Notebook: changes to a nanobody against a YjfI family protein

The target is a YjfI family protein from Sphingomonas, and the sequence used may be one domain of it.

Target sequence: MAEPWTIDALAEALRGYDGEFAVQPLEGDEPVLHVTMREHGDLAVFLSAAGDQIVASTLLWPVDEQADADAFNRFILKAQKVVPLSNFAITEVDGRDYYELVGELAAASPIEMIVLELRVLADNAISAADDLRTAFAA

Starting binder, a nanobody: QVQLQESGGGLVQPGGSLRLSCIASGRTSEIYNMGWFRQVPGKERTFVSGIFLEDGYLYYVNSVKGRFTISRDRAKNTVYLQMNSLKPEDTAVYYCAALRRGAFRFYWGQGTQVTVSS

Predicted structure:
């Protein structure tokens, strides 16, 4: 059984992926890794490794810019169950609510599974912004 | 991959009815949601109605509730939009749309024109 990841160990492991990821630990009270997805338009993904799980997160768009947000929220709660490794959530940034795409993994997941999560999350974030935001915003 | 073909558009007087059809072909087992959007020239597409294919949950924008009904024929991979009590503001190009399992990406049809005028 592999040991739970630390942020430093995750950063080291991700740097081994031939420049696919640019990784930077963030200063603060919680251990968070900023991951730039070089093959996904430099999309920013944040990894946290604490307790029982690793959480990957990427910010989408403000809730207050979403046309018919209540209807969209119900739609997405139903739709997301068939899009694995990616869950919609709402998070607050500087007093403003944003949609966020989130993935969770066990703290001791193999690096290959963490990399899969990062790639899938990034693909799904791009698709959501391209297709869901624009279709429902109009 | 997945192809969508709409039919049933046309010219109708206010208060009239039309029935749109959308046939899905290709790798249809990947589709989990189908629905309808509409677009007025010079504006963005807007959602009209949808159906989740697993459980049959139906969904409508408020402006068409009670007037439009989405339905499906599972055997024919077809969804329908029955449009009753049509109003001039319903004039638009209507697009069939489908969501593929595993991603948040729409497939789109070519569109069918609906014109409601006296």
């Amino acid at each position: 059984m592999a040991e739970p990841w630390t942020i430093d160990a995750l950063a080291e492991a991700l740097r081994g992926y031939d420049g696919e990821f640019a990784v930077q630990p963030l200063e603060g009270d919680e251990p968070v890794l900023h991951v730039t997805m070089r093959e996904h338009g430099d999309l920013a993904v944040f990894l946290s490794a604490a307790g029982d799980q690793i959480v990957a997160s990427t910010l989408l768009w403000p809730v207050d810019e979403q046309a018919d947000a209540d209807a969209f929220n119900r739609f997405i709660l139903k739709a997301q169950k068939v899009v694995p490794l990616s869950n919609f959530a709402i998070t607050e940034v500087d007093g403003r609510d944003y949609y966020e795409l989130v993935g969770e993994l066990a703290a001791a997941s193999p690096i290959e599974m963490i990399v899969l999560e990062l790639r899938v999350l990034a693909d799904n974030a791009i698709s959501a912004a391209d297709d869901l935001r624009t279709a429902f915003a109009a | 991959q997945v192809q969508l073909q709409e039919s049933g558009g046309g010219l109708v007087q206010p208060g009239g009815s039309l029935r749109l059809s959308c046939i899905a072909s290709g790798r249809t087992s990947e589709i989990y949601n189908m629905g309808w959007f509409r677009q007025v020239p010079g504006k963005e597409r807007t959602f009209v109605s949808g159906i989740f294919l697993e459980d049959g949950y139906l969904y409508y924008v408020n402006s068409v509730k009670g007037r439009f009904t989405i339905s499906r024929d599972r055997a024919k991979n077809t969804v329908y939009l029955q449009m009753n009590s049509l109003k001039p503001e319903d004039t638009a190009v209507y697009y069939c749309a489908a969501l593929r399992r595993g991603a948040f990406r729409f497939y789109w049809g070519q569109g069918t024109q609906v014109t409601v005028s006296s």

Everything said here about structure or binding comes from computational prediction; nothing has been measured. Residues are numbered sequentially along each chain, not by an antibody scheme.

In the starting model the binder sits mainly against helices of the target. From CDR1, Y32 rests on the target's A79 and V82. From CDR2, F52 covers F75, K78 and A79, while E54 and D55 form salt bridges with K81 and K78, and Y57 meets R74 and K78. From CDR3, F104 is buried among largely nonpolar residues, including V83, F88, A128 and L132, and R105 pairs with D130 and D131. Each step below changes the reference, meaning the best design so far.

1. The first step is M34→I + A103→S + F104→W. In the binder, M34 has no steady target contact, A103 lightly meets the target's V83 and N124, and F104 fills the pocket described above. M34→I + A103→S + F104→W binding outlook: likely positive, by a plain margin, and all three changes are carried forward. W104 keeps most of the pocket, adds A79, and gains a hydrogen bond from its backbone to S127. The larger aromatic ring may suit this nonpolar site, though the three changes cannot be separated.

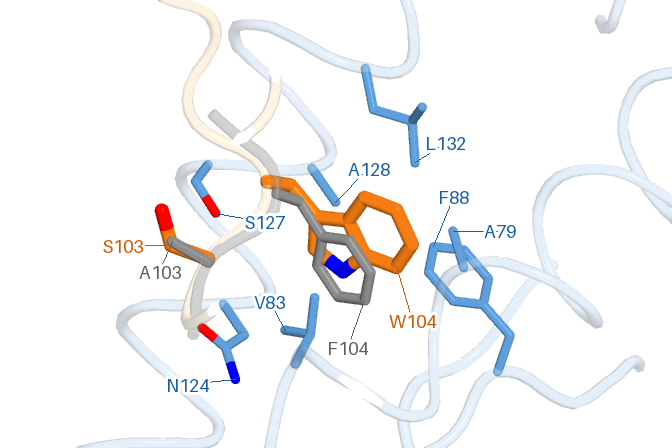
Close-up of F104→W and A103→S, with the old side chains gray, the new ones orange and the target's A79, V83, F88, N124, S127, A128 and L132 blue. Dashes in these pictures mark polar contacts in a single prediction; the text follows the consensus of the predictions, so the two can differ.

2. The next step is F52→L + S103→N + R105→E. In the reference, F52 lies on the target's F75, K78 and A79, S103 grazes V83, N124 and S127, and R105 pairs with D130 and D131. Computed F52→L + S103→N + R105→E vs. the reference: negative for binding, so the reference stays. L52 no longer reaches A79, N103 rests on S127, and E105 has only slight contact with S127 and D131. Placing a negative charge beside the target's aspartates probably hurts, but the step does not isolate it.

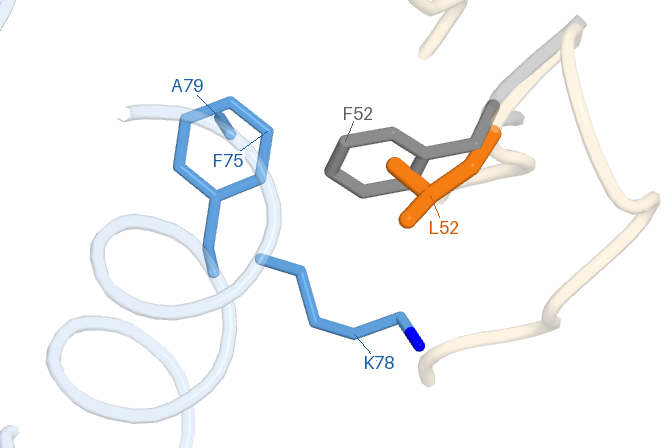
Close-up of F52→L beside the target's F75, K78 and A79.

3. This step is Y57→H + G102→Y + S103→D. Y57 hydrogen-bonds to the target's R74 and also lies against K78; G102 shares a backbone-to-backbone hydrogen bond with V82; S103 has light contacts nearby. Carrying Y57→H + G102→Y + S103→D, the binder is predicted to attach far less firmly, and the reference stays. The model no longer places the binder with confidence, so there are no new contacts to interpret. Bulk at 102 or charge at 103 could be responsible, but neither is singled out.

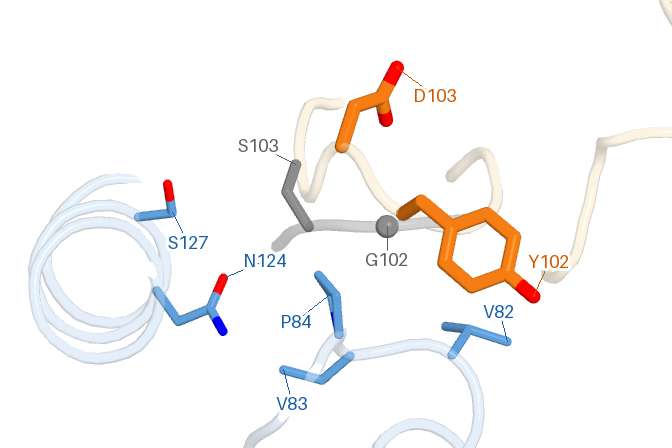
Close-up of G102→Y and S103→D near the target's V82, V83, P84, N124 and S127.

4. The step is S29→E + E30→S + L58→T, two neighbors in CDR1 and one residue in CDR2. None has a steady contact with the target. For S29→E + E30→S + L58→T, the model expects binding to rise plainly, and the trio joins the reference. The new residues do not touch the target steadily either, so the contacts leave the gain unexplained.

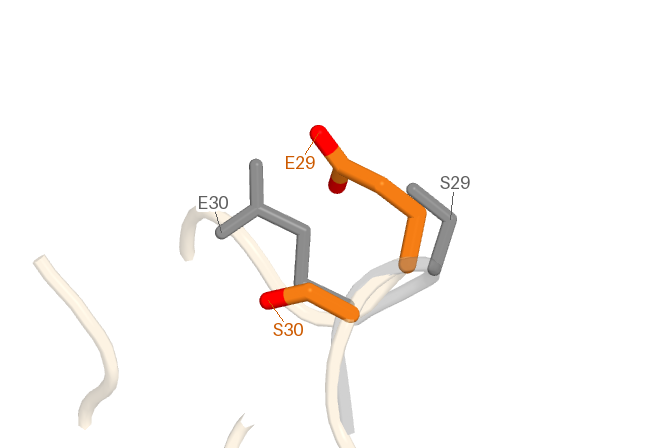
Close-up of S29→E and E30→S, with no target residue close enough to be drawn.

5. A single change, G56→D, falls in CDR2, where the glycine has no steady target contact. G56→D binding outlook: likely neutral, and the reference is kept. D56 makes no steady contact either, which fits the small predicted effect of adding a charge here.

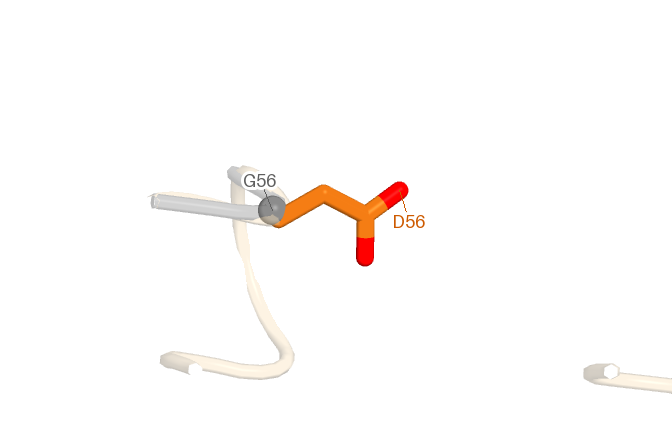
Close-up of G56→D, with no target residue close enough to be drawn.

6. G102→R returns to the CDR3 glycine whose backbone bonds to that of the target's V82. Computed G102→R vs. the reference: flat for binding, so the reference is unchanged. R102 keeps the backbone bond and adds contact with P84. That bond does not depend on a particular side chain, which may be why arginine is tolerated; the extra contact brings no clear predicted benefit.

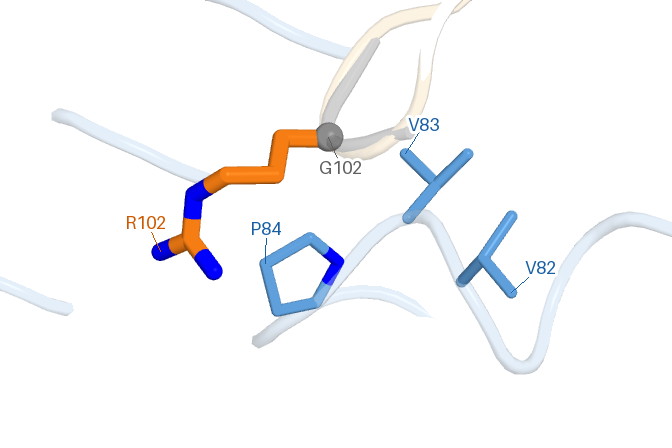
Close-up of G102→R near the target's V82, V83 and P84.

7. S103→A tests CDR3 position 103 alone. The serine lightly touches the target's V83, N124 and S127. Carrying S103→A, the binder is expected to attach less firmly, and serine stays in the reference. A103 retains only a slight contact with V83, and neighboring W104 loses N124. Alanine lacks the polar hydroxyl, which may matter beside polar N124 and S127.

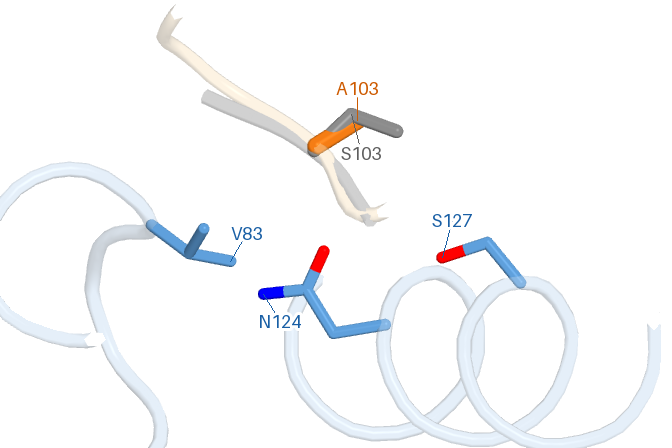
Close-up of S103→A near the target's V83, N124 and S127.

8. The step is N33→L + R101→T + W104→T. N33 grazes the target's F75, R101 lies against V82, and W104 occupies the pocket formed by residues such as V83, F88, A128 and L132. For N33→L + R101→T + W104→T, the model expects binding to fall sharply, and the reference stays. No trustworthy placement of the binder remains. Replacing a large aromatic residue with small, polar threonine probably empties much of the pocket, though the other two changes may contribute.

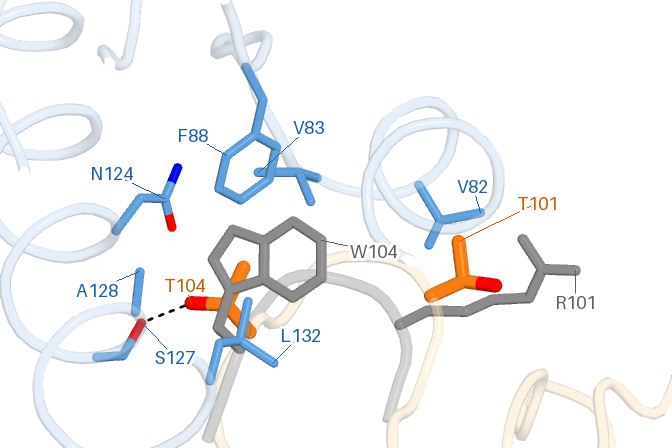
Close-up of W104→T and R101→T near the target's V82, V83, F88, N124, S127, A128 and L132.

9. N33→G changes CDR1 alone, at the asparagine that lightly touches the target's F75. N33→G binding outlook: likely positive, a plain gain, and G33 enters the reference. G33 itself has no steady contact. Elsewhere, the binder's F47 gains A135 and a backbone-to-backbone bond with A137, while Y57 loses its hydrogen bond to R74 and its contact with K78. The smaller residue may let the binder settle differently.

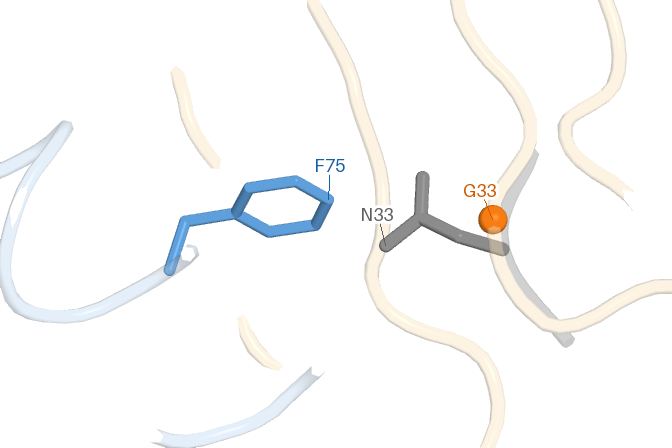
Close-up of N33→G near the target's F75.

10. Y32→M replaces the CDR1 tyrosine that rests on the target's A79 and V82. Computed Y32→M vs. the reference: strongly negative for binding, so tyrosine remains. M32 keeps V82 but not A79, and F47 loses both A135 and its backbone bond with A137. Methionine is nonpolar but has no aromatic ring, which may make it a poor substitute here.

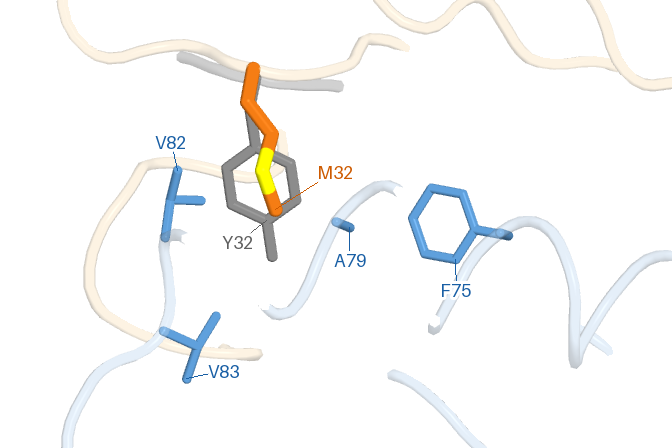
Close-up of Y32→M near the target's F75, A79, V82 and V83.

11. The step is D55→E + L99→I + R101→N. D55 forms a salt bridge with the target's K78, L99 touches F75, and R101 lies against V82. Carrying D55→E + L99→I + R101→N, the binder is predicted to attach much less firmly, and the reference holds. E55 pairs with K81 instead of K78, E54 loses its own bridge to K81, I99 has no steady contact and N101 only grazes V82. The longer acid may disturb the charge pairing, but the blame cannot be divided.

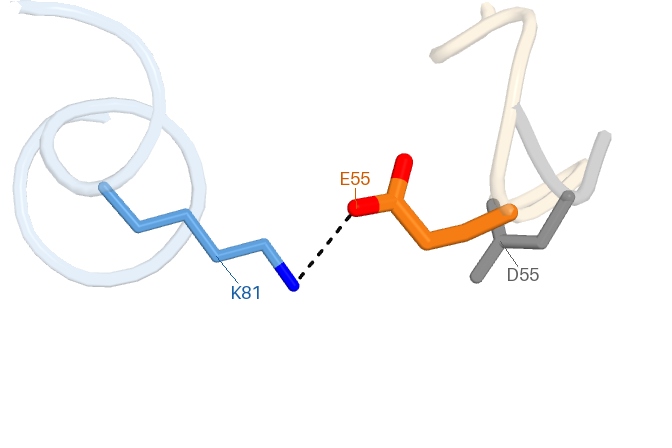
Close-up of D55→E near the target's K81, with the old binder laid onto the new pose.

12. Y32→W revisits the tyrosine on the target's A79 and V82. For Y32→W, the model expects binding to fall by a large amount, and Y32 stays. W32 keeps both contacts and adds F75, yet F47 loses its backbone bond with A137 and the binder's V61 loses A138. The larger ring may fit only at the expense of contacts elsewhere.

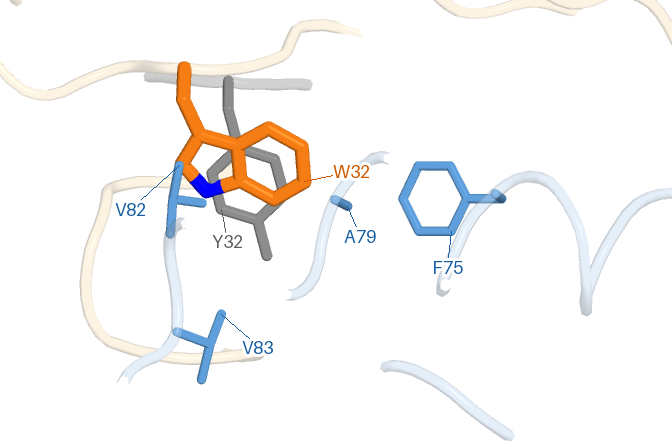
Close-up of Y32→W near the target's F75, A79, V82 and V83.

13. Y57→W changes the CDR2 tyrosine, which in the current reference lies against the target's R74. Y57→W binding outlook: likely positive, again plainly, and W57 is carried forward. It covers A71, R74, F75, K78 and F136, and Y59 gains a hydrogen bond to D68. A broad aromatic surface probably suits this mix of nonpolar residues and long basic side chains.

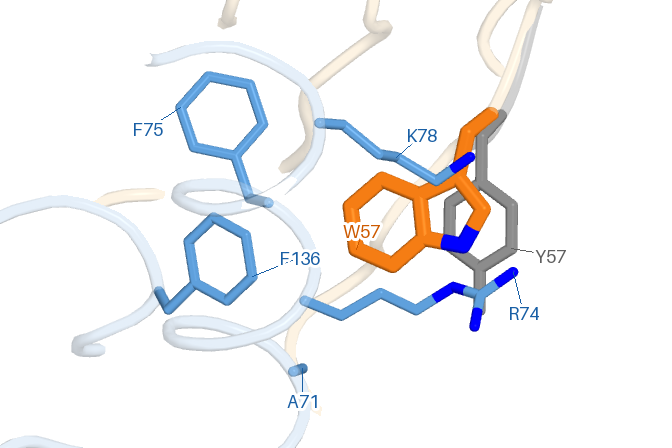
Close-up of Y57→W near the target's A71, R74, F75, K78 and F136.

14. F52→P acts on the CDR2 phenylalanine that covers the target's F75, K78 and A79. Computed F52→P vs. the reference: strongly negative for binding, and F52 is retained. P52 has no steady contact, and E54 loses its bridge to K81. Proline lacks the aromatic ring and restricts the backbone, either of which could weaken this part of the loop.

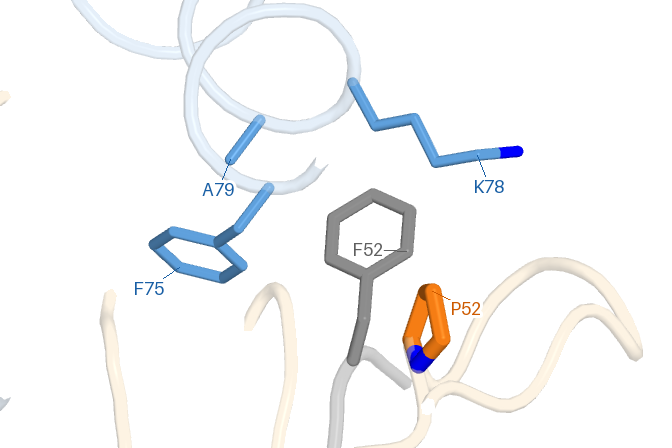
Close-up of F52→P near the target's F75, K78 and A79.

15. The step is L99→P + G102→D + F106→Y, all in CDR3. L99 touches the target's F75, G102 shares its backbone bond with V82, and F106 lies against D131 while its backbone hydrogen-bonds there. Carrying L99→P + G102→D + F106→Y, the binder is expected to attach far less firmly, so the reference stays. P99 only grazes F75, but both backbone bonds survive and Y106 adds A135. The local contacts do not clearly explain so large a loss.

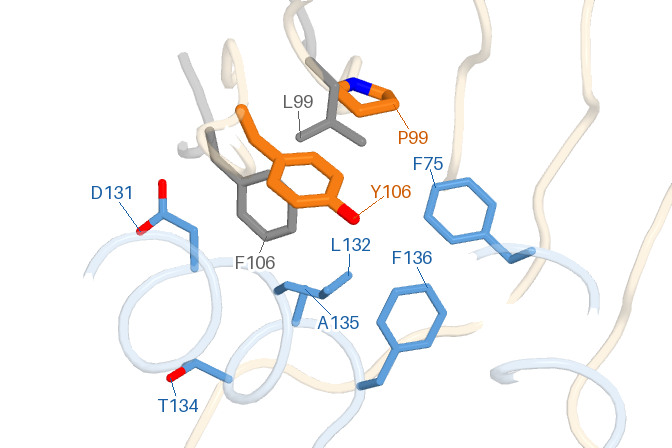
Close-up of F106→Y and L99→P near the target's F75, D131, L132, T134, A135 and F136.

16. Y59→W changes a CDR2 tyrosine that hydrogen-bonds to the target's D68 and also meets A71 and F136. For Y59→W, the model expects binding to fall, and tyrosine is kept. W59 touches F75 and F136 but loses D68 and A71, and W57 loses F136. Added aromatic size apparently does not make up for the lost polar contact.

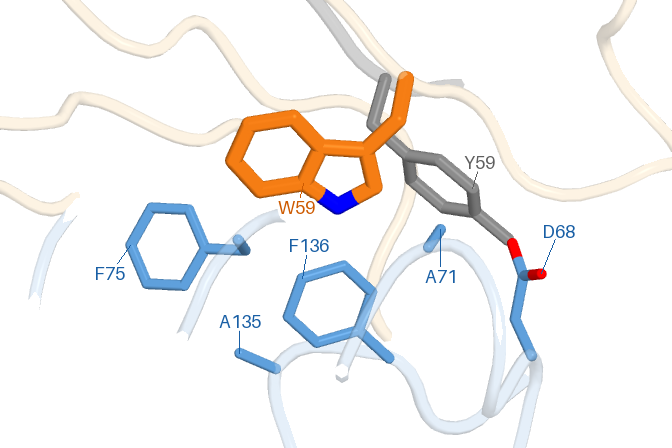
Close-up of Y59→W near the target's D68, A71, F75, A135 and F136.

17. The step is R101→A + R105→Y + F106→L. R101 lies against the target's V82, R105 pairs with D130 and D131, and F106 meets D131. R101→A + R105→Y + F106→L binding outlook: likely negative, and strongly so; the reference remains. A101 still meets V82 and L106 keeps the contacts of F106, but Y105 only grazes S127 and D131. Loss of the positive charge at 105 is a plausible cause, not an isolated one.

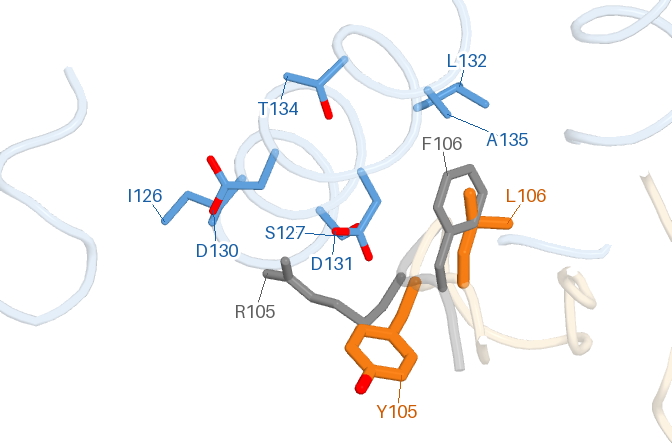
Close-up of R105→Y and F106→L near the target's I126, S127, D130, D131, L132, T134 and A135.

18. The step is Y32→E + D55→S + F106→Y. Y32 rests on the target's A79, V82 and V83, D55 bridges to K78, and F106 meets D131. Computed Y32→E + D55→S + F106→Y vs. the reference: strongly negative for binding, and none of the changes is kept. The model finds no dependable placement. A charge at 32 would face nonpolar residues, and serine at 55 cannot form the salt bridge; either could contribute.

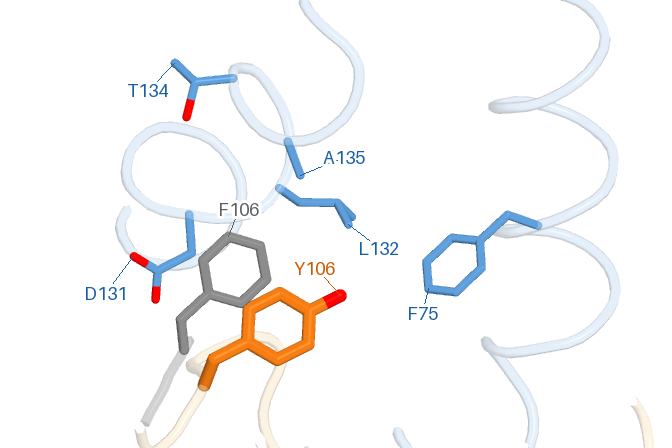
Close-up of F106→Y near the target's F75, D131, L132, T134 and A135.

The best design overall is the reference set by Y57→W, which also carries the changes from steps 1, 4 and 9. It is predicted to bind far better than the starting design, and its modelled interface is confident.

Final binder: QVQLQESGGGLVQPGGSLRLSCIASGRTESIYGIGWFRQVPGKERTFVSGIFLEDGWTYYVNSVKGRFTISRDRAKNTVYLQMNSLKPEDTAVYYCAALRRGSWRFYWGQGTQVTVSS

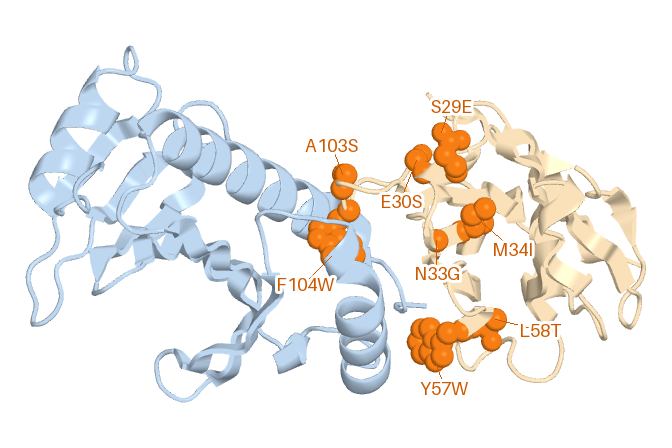
The whole final complex, with the target pale blue, the binder pale orange and the side chains that differ from the start shown as orange spheres.

What this target wants from a binder, as far as the predictions favor it, is aromatic cover over its helices with matching charges around it. Tyrosine is favored at 32, where methionine and tungsten-sized bulk from tryptophan each lose heavily alone. Phenylalanine at 52 is favored over proline, and tryptophan at 57 over tyrosine. At 59 the preference reverses: tyrosine, with its polar contact to the target's D68, outranks tryptophan. So a larger ring is not a general remedy.

In CDR3, a large aromatic at 104 appears to suit the pocket around V83, F88 and L132, though tryptophan arrived there with other changes. Serine is favored over alanine at 103, and glycine over asparagine at 33. Position 102 tolerates glycine or arginine, and 56 tolerates glycine or aspartate.

Acids at 54 and 55 match the target's K81 and K78, and arginine at 105 matches D130 and D131. Avoiding lost or reversed charge at 55 and 105 is sensible, but those changes were tried only in combination. The same doubt covers 99, 101 and 106, where no replacement was tested alone. The gain from changes at 29, 30 and 58 remains unexplained by contacts.